# Point mutations in a minibinder against SecB

The target was the preprotein translocase subunit SecB.

Target sequence: MMNLLDQFVLQHVQVSVLKAKLIHVSKDAGSQQAKVELNLTPRLMQTDSGDELPSYQVSARLSCKGGAEKDAGPKFVAQVGFEAIYQQVEGDPVDVSEFTANHASLTRQLYPLLQQELRMLLVRLGLEQIHLPFDLAAKVNSSEQDTIRISGALH

Starting binder sequence: SLFARVRAIIEAEPRVPQAVKNAILAVFEDVFRRLNILSIMFEIIIERSIDAGGNTNYDIYIDMRLVYRDPNGRIYEEDASYYLPYKIPRPQ

Co-folded model of the target and the binder:
């Protein structure tokens, strides 16, 4: 059975989100494993040419937090995100629902990149003792998503 | 009050559940409680997704530019950023 993602090339990856907050400092002698969530949000990209095979922008977000109530380690939240551009290069055009159904393959390609970025962010915060999972296959979230923006400037 | 005006803007968003709004407002309330805020610019980006267990996840990014006065009357200008992961469990 052919993996639909084999019909695509990952053309570009752009880091778009680097956010972290150290809520409580703790000097813990032991290492601890962080719990992580991966969110993948594919979006069909508008094309300037009518005859091209589809291109998808995947907004990928890897989030983690530490310092559960019983845990003596540091309390923190962190997220990294990037935008990945996938270009279909063969086969019949794949619609967004079919593309999204490949969340396991997307995770296999994207999680290592996100994990690396998240680890670097944690090191910058002095949290290098926090271990991230090597594999996230069982906990992948993949769906189309609304993004809601609320803003204001008040004086 | 300035916080009341921020609350009104956030409460006016019909696409966001109240529980998520409350989590966001707790961040702003803490900031306004700690600081004598003179002005604020803010942006909130809320990304909603459904995980494999059917739970709704909100990834909330809050950026603020604050102008505030300390107890000695000095004026400061400061950036603040917050990330809030929020999960609403699947209905049983």
């Amino acid at each position: 059975m052919m993996n639909l993602l084999d019909q695509f090339v990952l053309q570009h990856v752009q880091v778009s989100v680097l956010k972290a907050k150290l809520i409580h400092v703790s000097k813990d002698a032991g290492s601890q494993q962080a719990k992580v969530e991966l969110n993948l949000t594919p979006r069909l990209m508008q094309t300037d040419s009518g005859d091209e095979l589809p291109s998808y922008q995947v907004s990928a977000r890897l989030s983690c937090k530490g310092g559960a109530e019983k845990d003596a380690g540091p309390k923190f939240v962190a997220q990294v995100g990037f935008e990945a551009i996938y270009q279909q290069v063969e086969g019949d055009p794949v619609d967004v629902s079919e593309f999204t159904a490949n969340h396991a393959s997307l995770t296999r390609q994207l999680y290592p990149l996100l994990q690396q970025e998240l680890r670097m962010l944690l090191v910058r915060l002095g949290l290098e003792q926090i271990h991230l999972p090597f594999d996230l296959a069982a906990k992948v979230n993949s769906s189309e998503q609304d993004t809601i923006r609320i803003s204001g400037a008040l004086h | 009050s300035l916080f009341a005006r921020v609350r009104a803007i956030i409460e006016a968003e019909p696409r966001v559940p109240q529980a998520v709004k409350n989590a966001i407002l707790a961040v702003f309330e803490d900031v306004f409680r700690r600081l004598n805020i003179l002005s604020i610019m803010f942006e909130i980006i809320i990304e909603r997704s459904i995980d494999a267990g059917g739970n709704t996840n909100y990834d909330i990014y809050i950026d603020m530019r604050l102008v505030y006065r300390d107890p000695n009357g000095r004026i400061y200008e400061e950036d603040a950023s917050y990330y809030l992961p929020y999960k609403i469990p699947r209905p049983q």

All structures and changes in binding described here were computed predictions, not measurements.

Mutant 1. The variant with Y to D at position 61 was predicted to bind about as well as the starting design. Binder Y61, on the second strand, had only grazed target Q79, and the aspartate made no lasting contact. The binder shifted and its E47 left target Q145, apparently at little cost. The mutation was not kept.

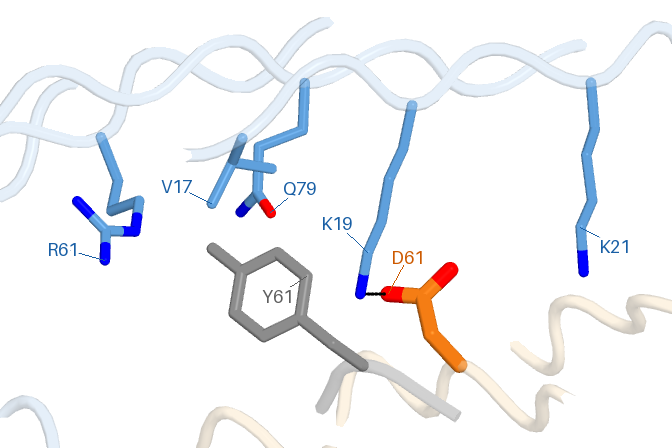
Y to D at position 61, with the old side chain in gray, the new one in orange, and target residues including K19, K21 and Q79 in blue. Each close-up shows one of several predicted models, with close polar atoms joined by dashes; the text follows the consensus of the predictions, so the two can differ.

Mutant 2. With I to E at position 46, the binder was predicted to underperform the starting design. Binder I46, on the first strand, had formed a backbone hydrogen bond with target I148, whereas the mutant could not be placed reliably on the target. Glutamate is charged and favors strands less than isoleucine, so it may have unsettled this pairing. Isoleucine was retained.

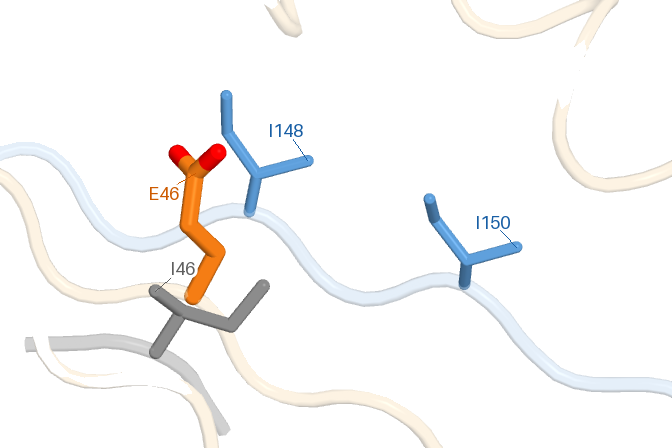
I to E at position 46, shown with target I148 and I150.

Mutant 3. Relative to the starting design, Y to E at position 82 seemed to leave predicted complex formation unaffected. Neither side chain at this third-strand position held a steady contact with the target. The binder moved and its R48 gained a salt bridge to target D146, without clear benefit, and the mutation was dropped.

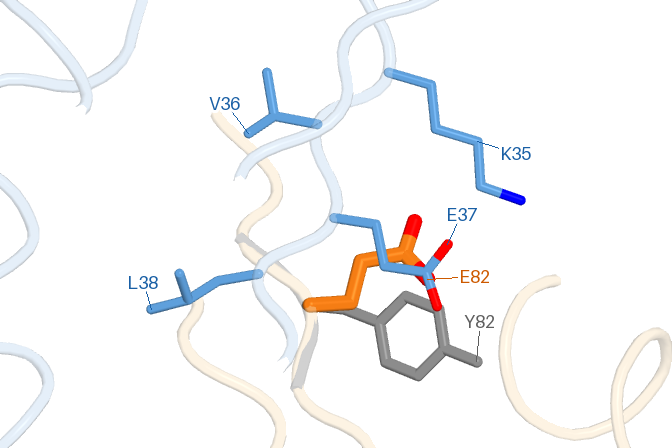
Y to E at position 82, with the earlier binder overlaid on the new pose beside target K35, V36, E37 and L38.

Mutant 4. The variant with I to F at position 44 was a weaker predicted binder than the starting design. Binder I44, on the first strand, had both hydrogen-bonded to the backbone of target I150 and packed against that residue. With phenylalanine, no dependable binding arrangement emerged. The aromatic ring may have fitted poorly where a compact, branched side chain had sat, and it was not kept.

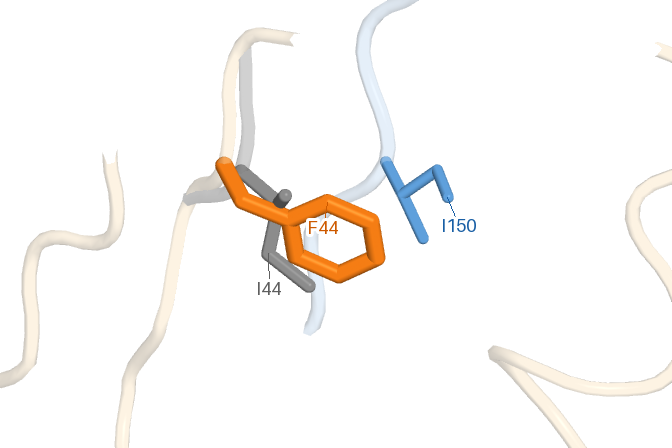
I to F at position 44, with the mutant overlaid on the earlier pose beside target I150.

Mutant 5. With D to S at position 63, the binder matched the starting design in predicted binding. Binder D63, on the second strand, had formed a salt bridge with target K19, while serine found no regular partner. As the binder shifted, its E47 traded packing on target Q145 for salt bridges to target R108 and K139, which may have offset the loss. Aspartate stayed.

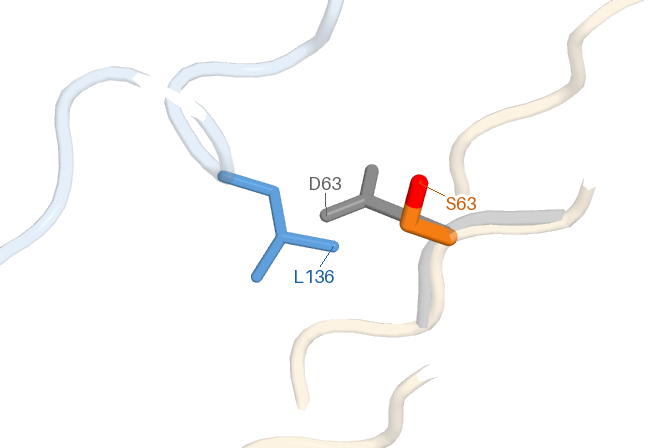
D to S at position 63, with the earlier binder overlaid on the new pose beside target L136.

Mutant 6. Compared with the starting design, D to N at position 51 appeared to make little difference to modelled complex formation. Binder D51, on the first strand, had only brushed target N141, so removing its charge probably sacrificed little. The asparagine made no persistent contact, the pose shifted, and binder E47 lost its packing on target Q145. The starting design remained the best design so far.

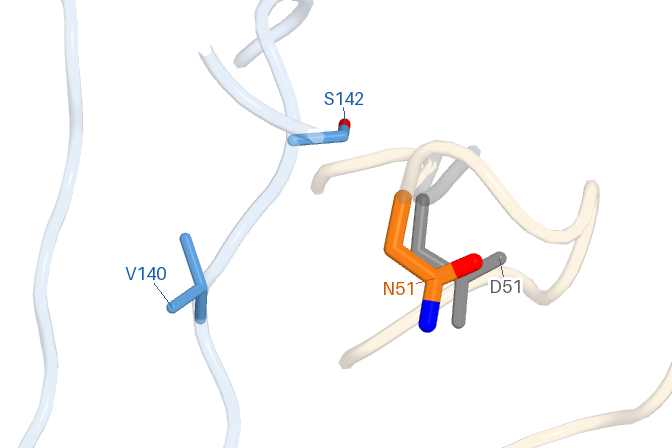
D to N at position 51, with the earlier binder overlaid on the new pose beside target V140 and S142.

Mutant 7. The variant with E to N at position 47 was predicted to be a far stronger binder than the starting design. On the first strand, binder E47 had rested against target Q145 and T147; the asparagine instead hydrogen-bonded to T147 and packed on target N141. The binder repositioned, bringing its I45 and Y61 against target K139 and its R48 into a salt bridge with target D146. The shorter, neutral amide may have suited this polar stretch and allowed a closer fit. The salt bridge alone was an unlikely explanation, since mutant 3 had also gained it. N47 was carried forward.

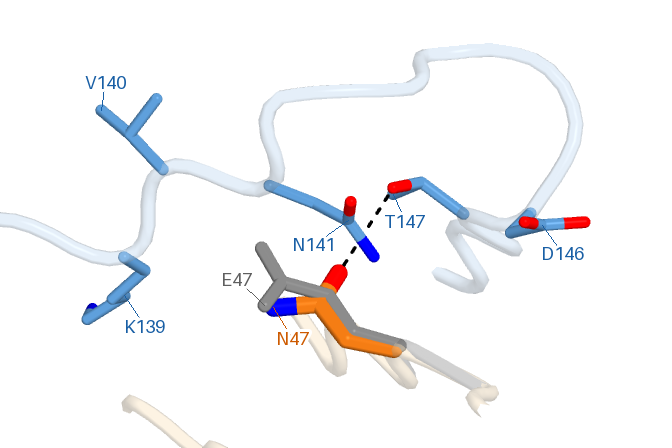
E to N at position 47, with the earlier binder overlaid on the new pose beside target K139, N141, D146 and T147.

Mutant 8. With I to M at position 44, predicted binding fell far below that of the best design so far, which now carried N47. Methionine preserved both the backbone hydrogen bond and the packing with target I150, and binder I40 gained packing on target L154, so the contacts did not explain the loss. Together with mutant 4, the result suggested a need for isoleucine's shape or its preference for strands. The mutation was discarded.

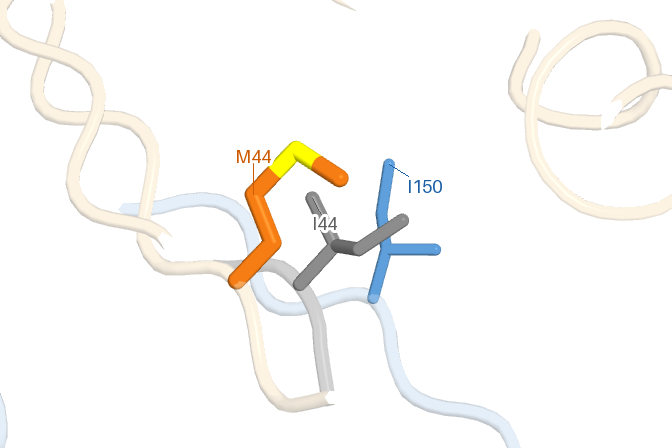
I to M at position 44, shown with target I150.

Mutant 9. Relative to the best design so far, R to Q at position 15 seemed to leave predicted complex formation unchanged. In this binder loop, arginine and glutamine both lay against target I148. That contact probably relied on the hydrocarbon part of the side chain rather than on its charge. Arginine was retained.

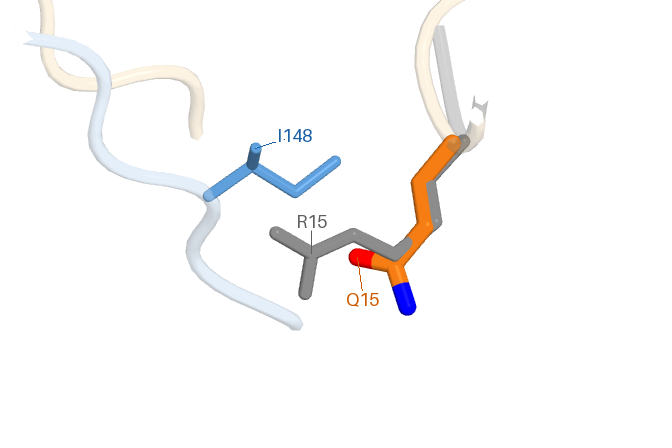
R to Q at position 15, shown with target I148.

Mutant 10. The variant with Y to L at position 82 was a far weaker predicted binder than the best design so far. In that design, binder Y82 packed on and hydrogen-bonded to target E37, whereas leucine, lacking the ring and hydroxyl, held no contact. The pose shifted, and binder E77, E78 and D79 lost hydrogen bonds to target S97, N39 and L40, respectively. Replacing Y82 had been tolerated in mutant 3, plausibly because the third strand had not then engaged the target. Tyrosine stayed.

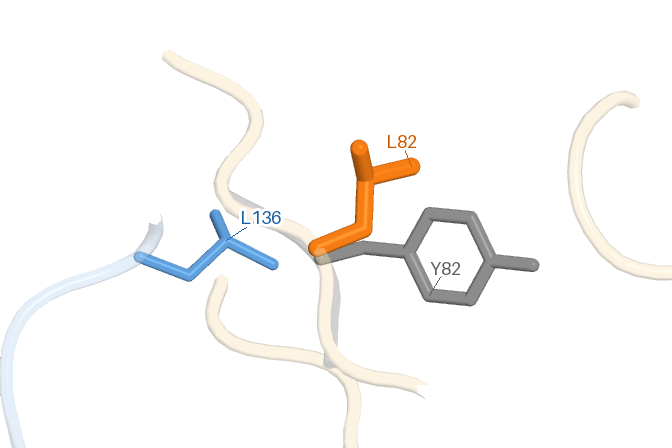
Y to L at position 82, with the earlier binder overlaid on the new pose beside target L136.

Mutant 11. With Y to F at position 61, the binder was predicted to underperform the best design so far by a wide margin. Binder Y61 had packed on target L136 and K139, but phenylalanine maintained neither contact. Binder I45 and D63 also lost their hold on target K139, and binder E77 its hydrogen bond to target S97. The hydroxyl thus seemed important, although no hydrogen bond from it to the target was seen. The more drastic change in mutant 1 had probably been harmless because Y61 was then peripheral. Phenylalanine was not kept.

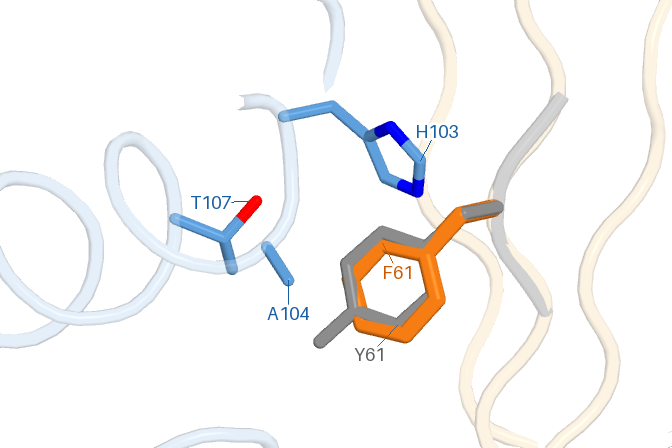
Y to F at position 61, with the earlier binder overlaid on the new pose beside target H103, A104 and T107.

Mutant 12. Against the best design so far, P to D at position 85 appeared to strongly disfavor modelled complex formation. Binder P85, on the third strand, had nestled against target Q33, A34 and K35, while aspartate only skimmed target Q32, Q33 and A34. The salt bridge from binder R48 to target D146 and the hydrogen bond from binder E77 to target S97 also disappeared. Proline, whose rigid, nonpolar ring may have both supplied packing and fixed the backbone, was retained.

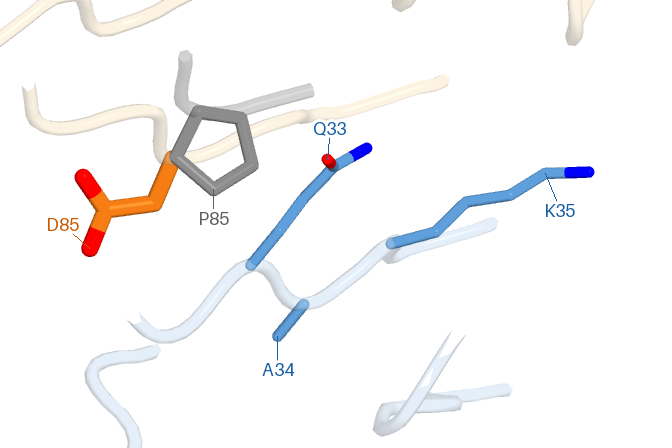
P to D at position 85, shown with target Q33, A34 and K35.

Mutant 13. The variant with S to T at position 81 was predicted to be equivalent to the best design so far. Both residues joined the third strand to target L38 through a backbone hydrogen bond, which an added methyl group need not disturb. Binder N47 and D59 gained packing on target Q145 and N141, respectively, while binder E77 lost its bond to target S97. The mutation was not adopted.

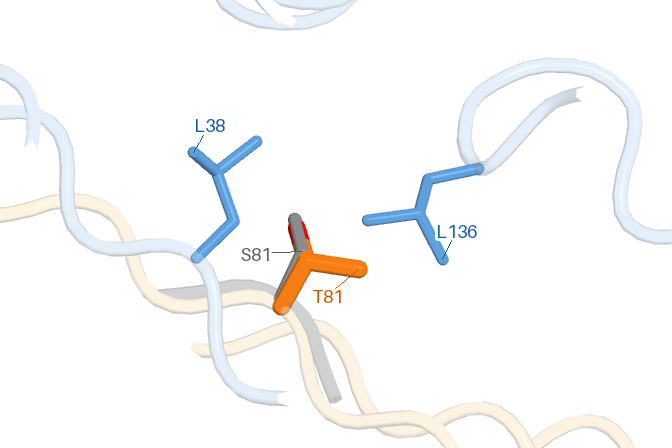
S to T at position 81, shown with target L38 and L136.

Mutant 14. With R to Y at position 5, the binder fell far short of the best design so far in predicted binding. Binder R5, in the first helix, had packed on target L154 and hydrogen-bonded to the backbone of target H155; tyrosine kept only the packing. Binder I40 gained contact with target L154, but binder I45, E77 and P85 lost contacts with target K139, S97 and A34, respectively. Arginine's long, positively charged side chain may have helped secure the end of the target chain, and it was retained.

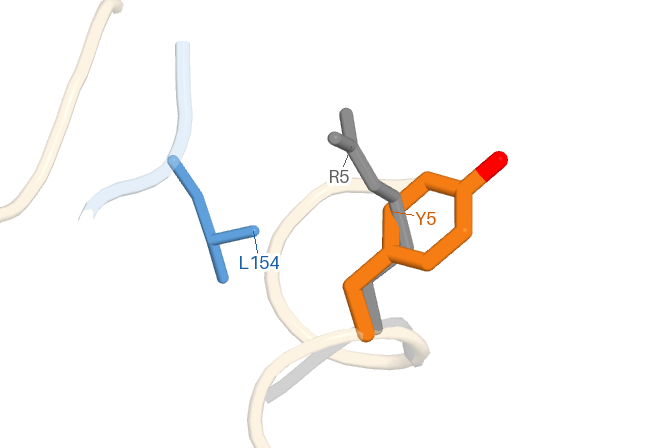
R to Y at position 5, with the earlier binder overlaid on the new pose beside target L154.

Mutant 15. Relative to the best design so far, D to F at position 79 was predicted to favor complex formation. Binder D79, on the third strand, had formed a backbone hydrogen bond with target L40 and packed on target H103. Phenylalanine kept both and added packing on L40, suggesting that a nonpolar ring suited the neighboring leucine better than a carboxylate did. The mutation was kept.

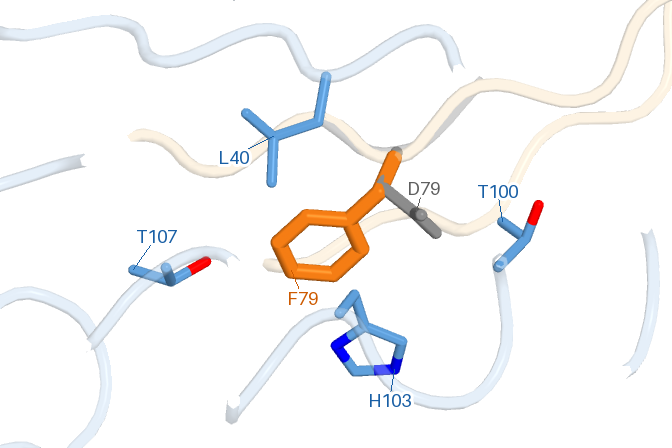
D to F at position 79, shown with target L40, T100, H103 and T107.

The best design overall combined E to N at position 47 with D to F at position 79. It was predicted to bind far better than the starting design, and its interface was modelled with confidence.

Final binder sequence: SLFARVRAIIEAEPRVPQAVKNAILAVFEDVFRRLNILSIMFEIIINRSIDAGGNTNYDIYIDMRLVYRDPNGRIYEEFASYYLPYKIPRPQ

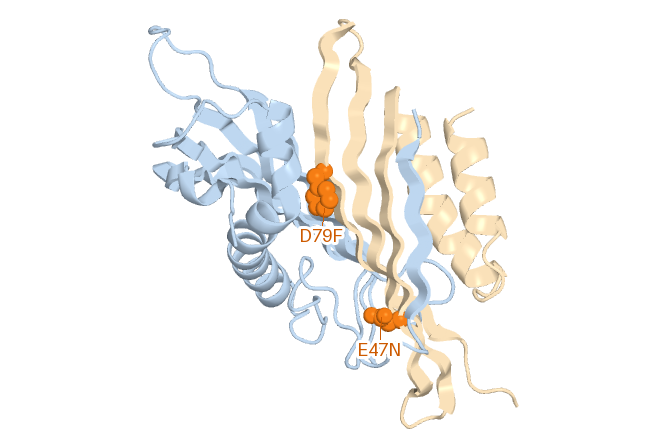
The whole final complex, with the target in pale blue, the binder in pale orange, and the mutated binder side chains N47 and F79 as orange spheres.

Overall, the predictions favored a binder that paired its backbone with two target segments. The binder's first strand, at positions 40 to 48, ran along target D146 to L154, while its helix and adjoining loop covered the nonpolar target residues I148, I150 and L154. Its third strand paired through positions 79, 81 and 83 with target L40, L38 and V36. Binder I45, Y61 and D63 gathered around target K139.

The preferred binder side chains were a short, neutral amide at 47, a nonpolar aromatic ring at 79, isoleucine at 44 and 46, tyrosine at 61 and 82, proline at 85 and arginine at 5. Glutamine at 15 and threonine at 81 were tolerated. The predictions argued against acidic residues at 46 and 85, phenylalanine at 44 and tyrosine at 5. Once both target segments were engaged, they also strongly disfavored seemingly mild replacements: methionine at 44, phenylalanine at 61 and leucine at 82.